User: What surface does this minibinder cover on its target, a DUF6858 family protein from Thauera sp.?

Target: MQSKLLADKYPIHVLELAKNETEYAHLDDLLKAIEARAAADPTVRLIATFDHLSHTRQIGGEIRPDILAAKNLIFCFGVKLLDPAMMAVRPRSIGFAELPDRFVVSFLEAPMPEANRKMIEWVSALRKAA

Starting binder: SEEEAYEELMNNPKMRAIKELFAAAVAILAEMERKGASEEDVQRVKEIIEEMRKILIKMIVAGKVPDEVLEENREKVEELLEEVREIARRN

Backbone model:
């Protein structure tokens, strides 16, 4: 998994996963695997799944032709709400995109180290065990 | 310190056991949904899981939990999991 700056400003974590590097055949299988990990953590609240490809098609937007599926899993960490400005960084999202030969799984770095570590752990587990 | 108490709580074997009981209940719910269990039973299990979650969150927010309270909560969560198992066996 790679750390990088999106638009030279926004720290993101990206896993590019060739379809032969994972046991999962479809984007929904990857999403369900992470959803299950999140559900098993009592400090995590699952919120929604958003189908961004369907949204973009419905409004007549432009889609790069090789993006076959694109979804977001939306969830929130946190057992305390002590700073009102924290709403700027909550809830969190993990994004999934399917291409003909690979998946791209990515998320914006979380400001809280434990939340970020959990998301890295969940996404890293999508790669086949050695 | 608060940080020391939190670390002590999160490393406690009883706390780990309680989190495992929670995860087990979640796994049972997922299987019930996959098998098409009744909406009434699914809703009841969801309610039980939220009770388990509240017990865990209350301890996490407190940060410092006496060992006897950890044990009482472990027993309570175990009873809740058994209730989940009983509901699942009906399906």
């Amino acid at each position: 998994m790679q750390s990088k700056l999106l638009a030279d400003k926004y720290p993101i974590h990206v896993l590019e996963l060739a379809k032969n590097e994972t046991e999962y055949a479809h984007l929904d299988d990857l999403l369900k695997a992470i959803e299950a990990r999140a559900a098993a953590d009592p400090t995590v609240r699952l919120i929604a799944t958003f189908d961004h490809l369907s949204h973009t098609r419905q409004i007549g937007g432009e889609i790069r032709p090789d993006i076959l599926a694109a979804k977001n899993l939306i969830f929130c960490f946190g057992v305390k709400l002590l700073d009102p400005a924290m709403m700027a960084v909550r809830p969190r999202s993990i994004g999934f995109a399917e291409l003909p030969d690979r998946f791209v799984v990515s998320f914006l770095e979380a400001p809280m180290p434990e939340a970020n570590r959990k998301m890295i752990e969940w996404v890293s587990a999508l790669r086949k065990a050695a | 310190s608060e940080e020391e108490a939190y670390e002590e709580l999160m490393n406690n074997p009883k706390m780990r056991a309680i989190k495992e009981l929670f995860a087990a209940a979640v796994a049972i719910l997922a299987e019930m949904e996959r098998k098409g269990a009744s909406e009434e039973d699914v809703q009841r299990v969801k309610e039980i899981i939220e009770e388990m979650r509240k017990i865990l969150i209350k301890m996490i927010v407190a940060g410092k939990v006496p060992d006897e309270v950890l044990e009482e909560n472990r027993e309570k969560v175990e009873e809740l999991l058994e209730e989940v198992r009983e509901i699942a066996r009906r399906n």

Expert: It covers the end of a target helix at A39 and A40, the loop from D41 to V44, strand residue R45 and a second loop at V79, mainly using its own second and third helices. Every structure and binding effect here is a prediction, and nothing is measured.

User: What happens with Y6N and R53F in the binder?

Expert: Y6, on helix 1, grazes target E114. R53, on helix 3, lies against target P42 near R45 and hydrogen-bonds to the backbone of P42 and V44. Predicted binding is weaker, so the start remains the parent sequence, the one each new mutant is built on. The binder docks differently, with F53 on target A33 and R37 and no steady contact for N6. Phenylalanine cannot make those hydrogen bonds, which may explain the move.

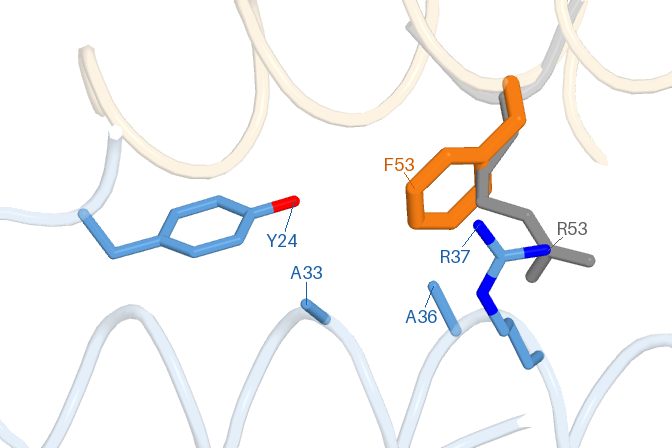
R53F near target Y24, A33, A36 and R37, with the binders overlaid, the old side chain gray, the new one orange and target residues blue. These views use one predicted model apiece and draw its polar contacts as dashes; the description keeps to bonds found in a majority of the models.

User: What about E50K with I60V?

Expert: Both are on helix 3, where E50 forms a salt bridge with target R45 and I60 brushes T43 and V79. This mutant is far inferior by the score. V60 rests on V79, but K50 has no stable partner and binder R53 is no longer close to R45. Replacing an acid with a positive charge opposite an arginine is the likely cost.

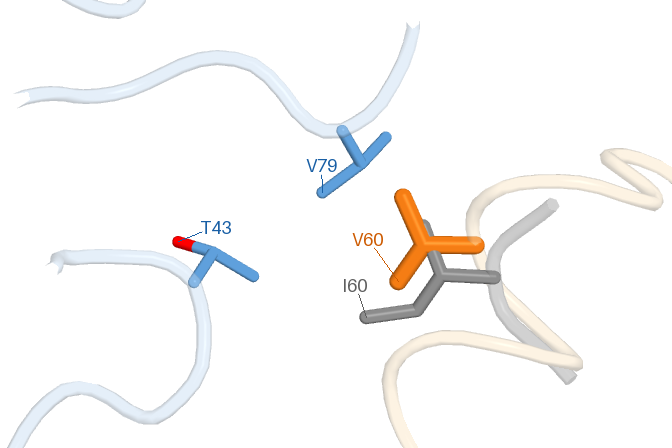
I60V with target T43 and V79.

User: And Y6L plus R53H?

Expert: These replace the tyrosine skimming target E114 and the arginine bonded to the loop backbone. Predicted binding is much weaker, and no reliable docked structure emerges. Histidine may be too short to reproduce arginine's bonds.

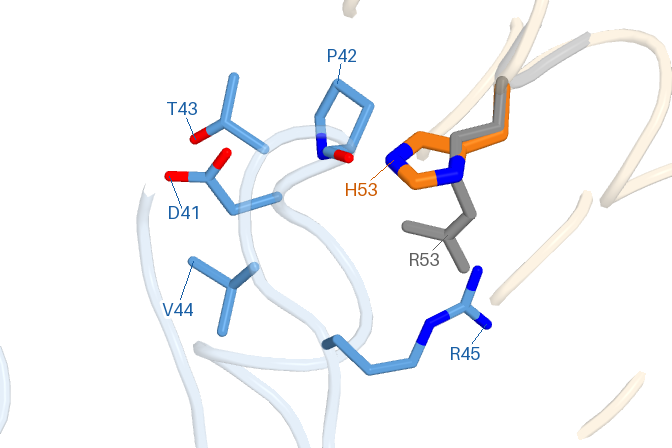
R53H overlaid on the parent sequence's pose, with target D41 through R45.

User: How do F22I and I60K fare?

Expert: F22, on helix 2, lies against target A40 and P42, while I60 lightly meets T43 and V79. By the score the pair is far inferior, and the binder's placement is uncertain. Losing a flat ring on the proline could hurt, as could putting a charge beside nonpolar V79.

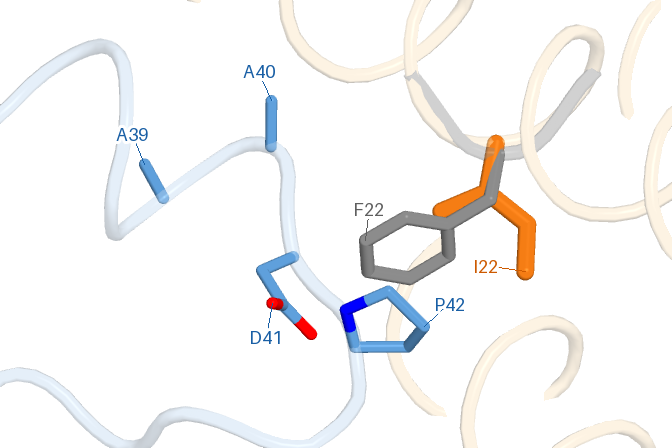
F22I overlaid on the parent sequence's pose, with target A39 through P42.

User: What do A5D and K19F do?

Expert: Neither A5 on helix 1 nor K19 on helix 2 keeps in touch with the target. Predicted binding is stronger, and this mutant becomes the parent sequence. D5 stays off the interface, while F19 settles on target P42. Aromatic rings pack well against proline, so F19 is the likelier contributor, though the swaps are not separated.

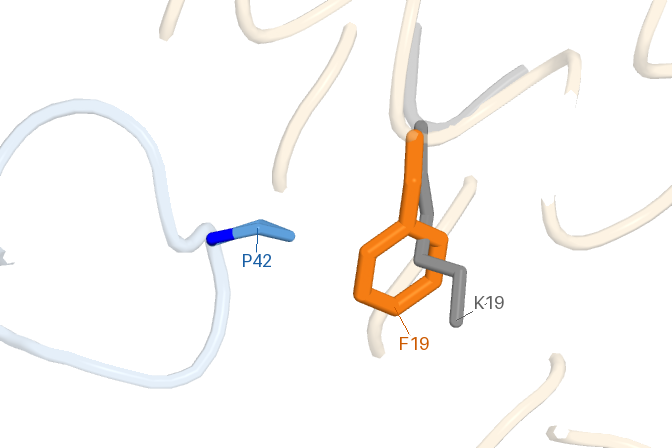
K19F with target P42.

User: What if F22Y is paired with R53Q?

Expert: F22 covers target A40 and P42, and R53 bonds to the backbone of P42 and V44. The result is much weaker predicted binding. Y22 keeps the ring's contacts, and Q53 still touches and bonds to P42, but the V44 bond and binder E50's salt bridge with R45 both disappear. Glutamine's shorter reach may unsettle this polar cluster.

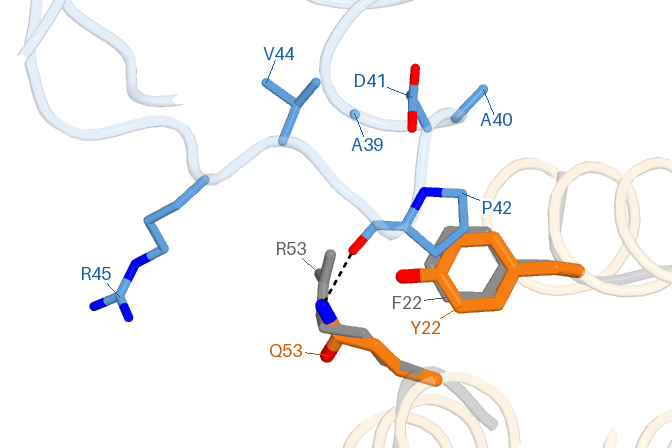
F22Y and R53Q with target A39 through P42, V44 and R45.

User: How about L56I and E83K?

Expert: L56, on helix 3, touches target P42, and E83, on helix 4, has no regular target contact. The mutant is superior by the score, so both swaps join the parent sequence. I56 still touches P42 and K83 stays clear of the target. Isoleucine's branching might fit the proline better, but the contacts do not explain the gain.

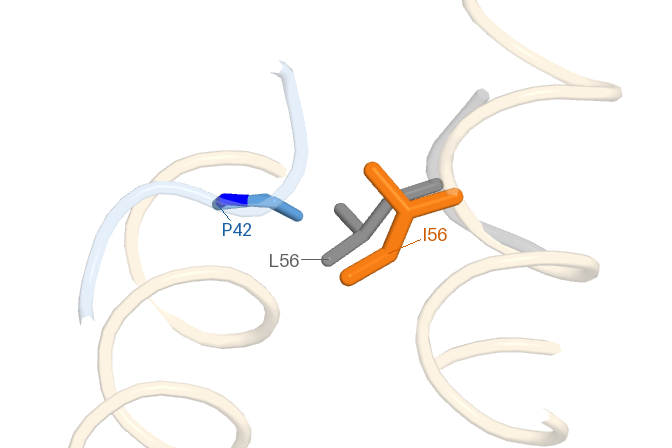
L56I with target P42.

User: What comes of F22W with R53Q?

Expert: The original ring sits on target A40 and P42, and the arginine holds the loop backbone. Predicted binding falls far below that of the parent sequence, with no dependable binding arrangement. Tyrosine at 22 still docks alongside Q53, so tryptophan's bulk may be an added burden.

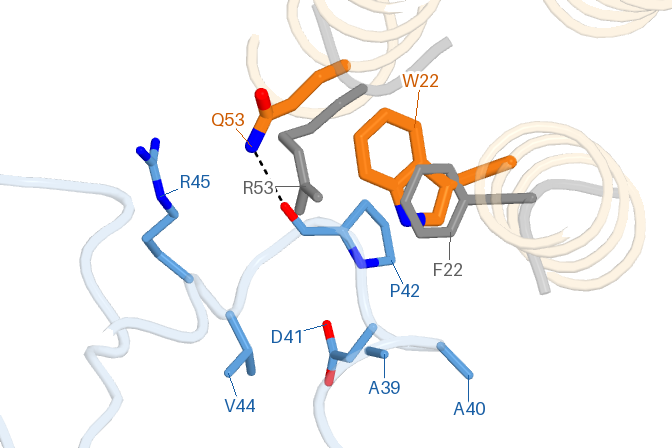
F22W and R53Q with target A39 through P42, V44 and R45.

User: And A27Y together with I56L?

Expert: A27, on helix 2, has no lasting target contact, and I56 rests on target P42. This combination is inferior by the score, even though Y27 reaches A40 and L56 still meets P42. The loss fits a preference for isoleucine at 56, but the large tyrosine could also be responsible.

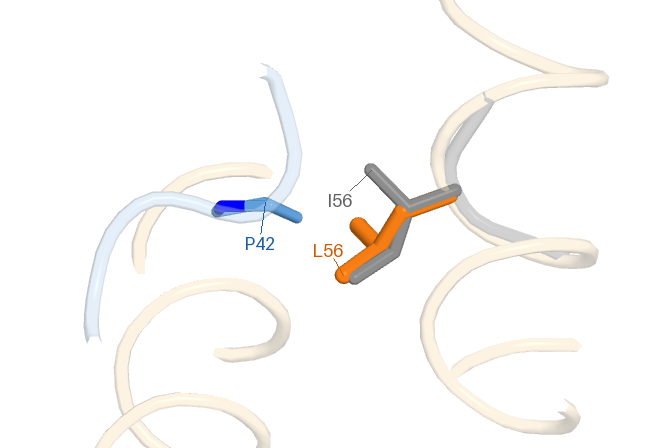
I56L with target P42.

User: What is the effect of F22V and I57T?

Expert: F22 lies over target A40 and P42, while I57, on helix 3, bridges T43 and V79. Predicted binding is far weaker, and the complex cannot be modelled with confidence. Both replacements are smaller and threonine is more polar, so two nonpolar contacts probably suffer at once.

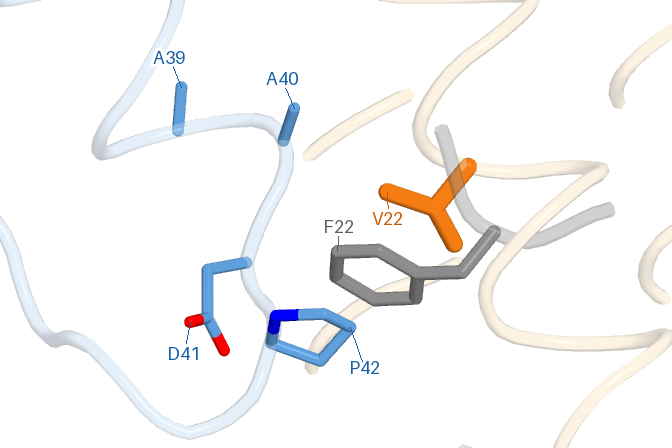
F22V with target A39 through P42.

User: Where do E2D and F22A lead?

Expert: E2, on helix 1, just reaches target K80, and F22 presses on A40 and P42. By the score, this mutant is greatly inferior. Neither new residue holds a contact, although binder F19 gains one with T43. A methyl group presumably leaves bare the surface that the ring covers.

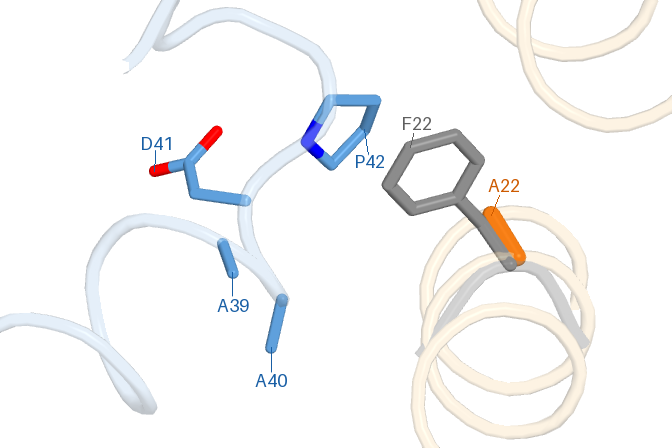
F22A with target A39 through P42.

User: What about R53V and I57A?

Expert: R53 bonds to the backbone of target P42 and V44, and I57 leans on T43 and V79. The swaps give much weaker predicted binding. V53 only skims P42 and A57 only skims V79. Binder E2 gains a salt bridge with K80, which apparently cannot offset the lost hydrogen bonds and packing along helix 3.

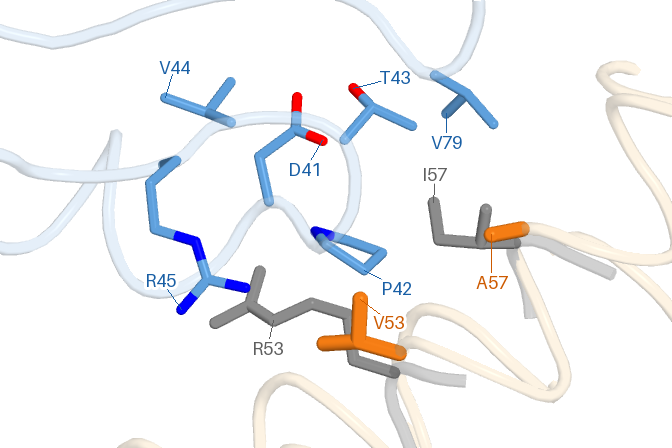
R53V and I57A with target D41 through R45 and V79.

User: How does F19W with R53A turn out?

Expert: Both old residues touch target P42, and R53 adds its two backbone bonds. The mutant comes out far inferior by the score. W19 spans D41 and P42, and A53 still touches P42, but the bonds are gone and binder I57 loses T43. This suggests that nonpolar contact alone is not enough at 53, although tryptophan's share is unknown.

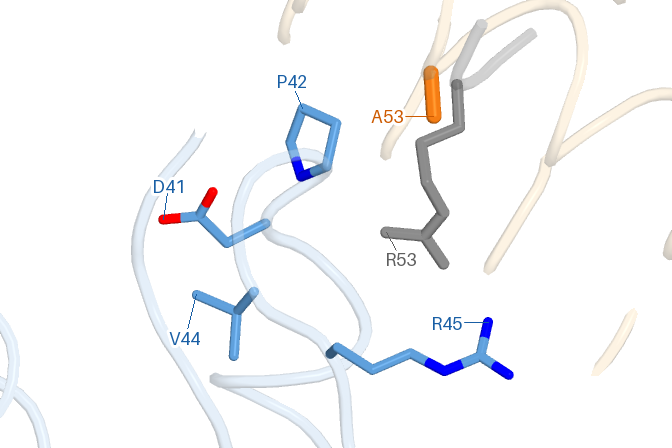
R53A with target D41, P42, V44 and R45.

User: And F22Y combined with I56L?

Expert: F22 contacts target A40 and P42, and I56 contacts P42. Predicted binding is much weaker, yet Y22 and L56 keep those same partners, so the contacts offer no explanation. I56L costs less in the mutant with A27Y, hinting that tyrosine's hydroxyl is poorly accommodated at 22.

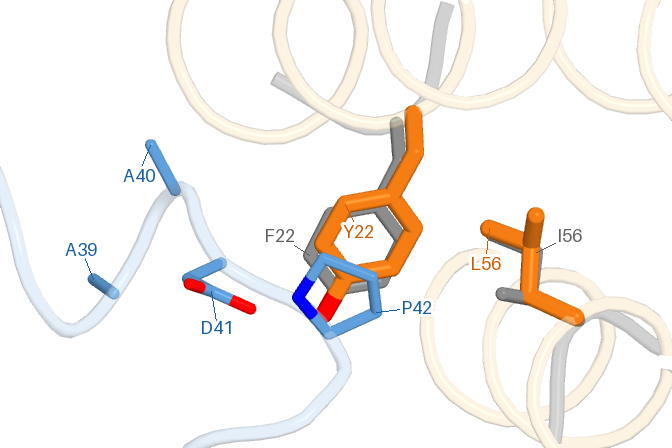
F22Y and I56L with target A39 through P42.

User: What happens with R16K and I18M?

Expert: Both positions are on helix 2, without persistent target contacts. The mutant is superior by the score and takes over as the parent sequence. K16 and M18 also stay off the target, but binder F19 now reaches T43 and F22 reaches D41. The swaps may act indirectly, adjusting how the helix presents its rings.

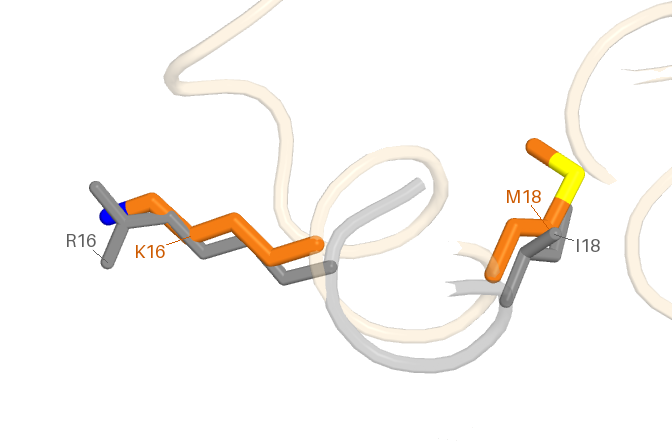
R16K and I18M, with no target residue near enough to draw.

User: What do Y6F and F22L give?

Expert: Y6 grazes target E114, and F22 now spans A40, D41 and P42. Predicted binding becomes far weaker. F6 has no steady contact, and L22 keeps A40 and P42 but loses D41. Elsewhere in the binder, F19 loses T43, V26 gains A36, and R53 moves its P42 backbone bond to A39, which it now touches. Leucine may let the binder slip from the position that the flat ring supports.

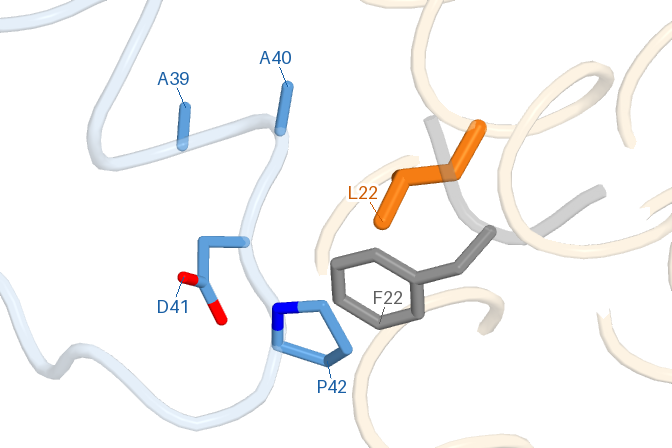
F22L with target A39 through P42.

User: Which design is best overall?

Expert: It is the one carrying A5D, R16K, I18M, K19F, L56I and E83K. It is far superior to the start by the score, and its interface is predicted with confidence.

Final binder: SEEEDYEELMNNPKMKAMFELFAAAVAILAEMERKGASEEDVQRVKEIIEEMRKIIIKMIVAGKVPDEVLEENREKVEELLEKVREIARRN

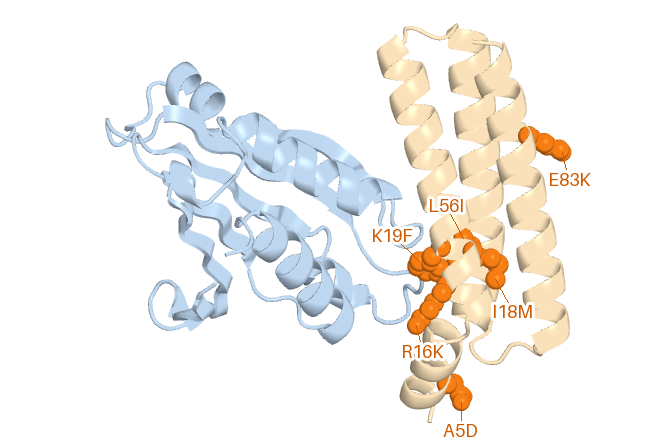
The final complex, with the target pale blue, the binder pale orange and side chains that differ from the start as orange spheres.

User: What does this target want from a binder?

Expert: The predictions favor a nonpolar cradle around target P42, formed by phenylalanines at binder positions 19 and 22 and isoleucine at 56. Binder V26 extends that surface over A39 and A40, and I57 over T43 and V79. Beside it, they favor a long hydrogen-bond donor, R53, reaching the backbone of P42 and V44, and an acid, E50, paired with R45. That acid may also ease the closeness of the two arginines.

Because swaps come in pairs, each preference is an inference, best supported at 22 and 53, where every mutant with a replacement has weaker predicted binding. The predictions argue against shrinking, enlarging or adding a hydroxyl to F22, giving up R53's backbone bonds, placing a positive charge at 50, and putting a small or polar side chain at 57.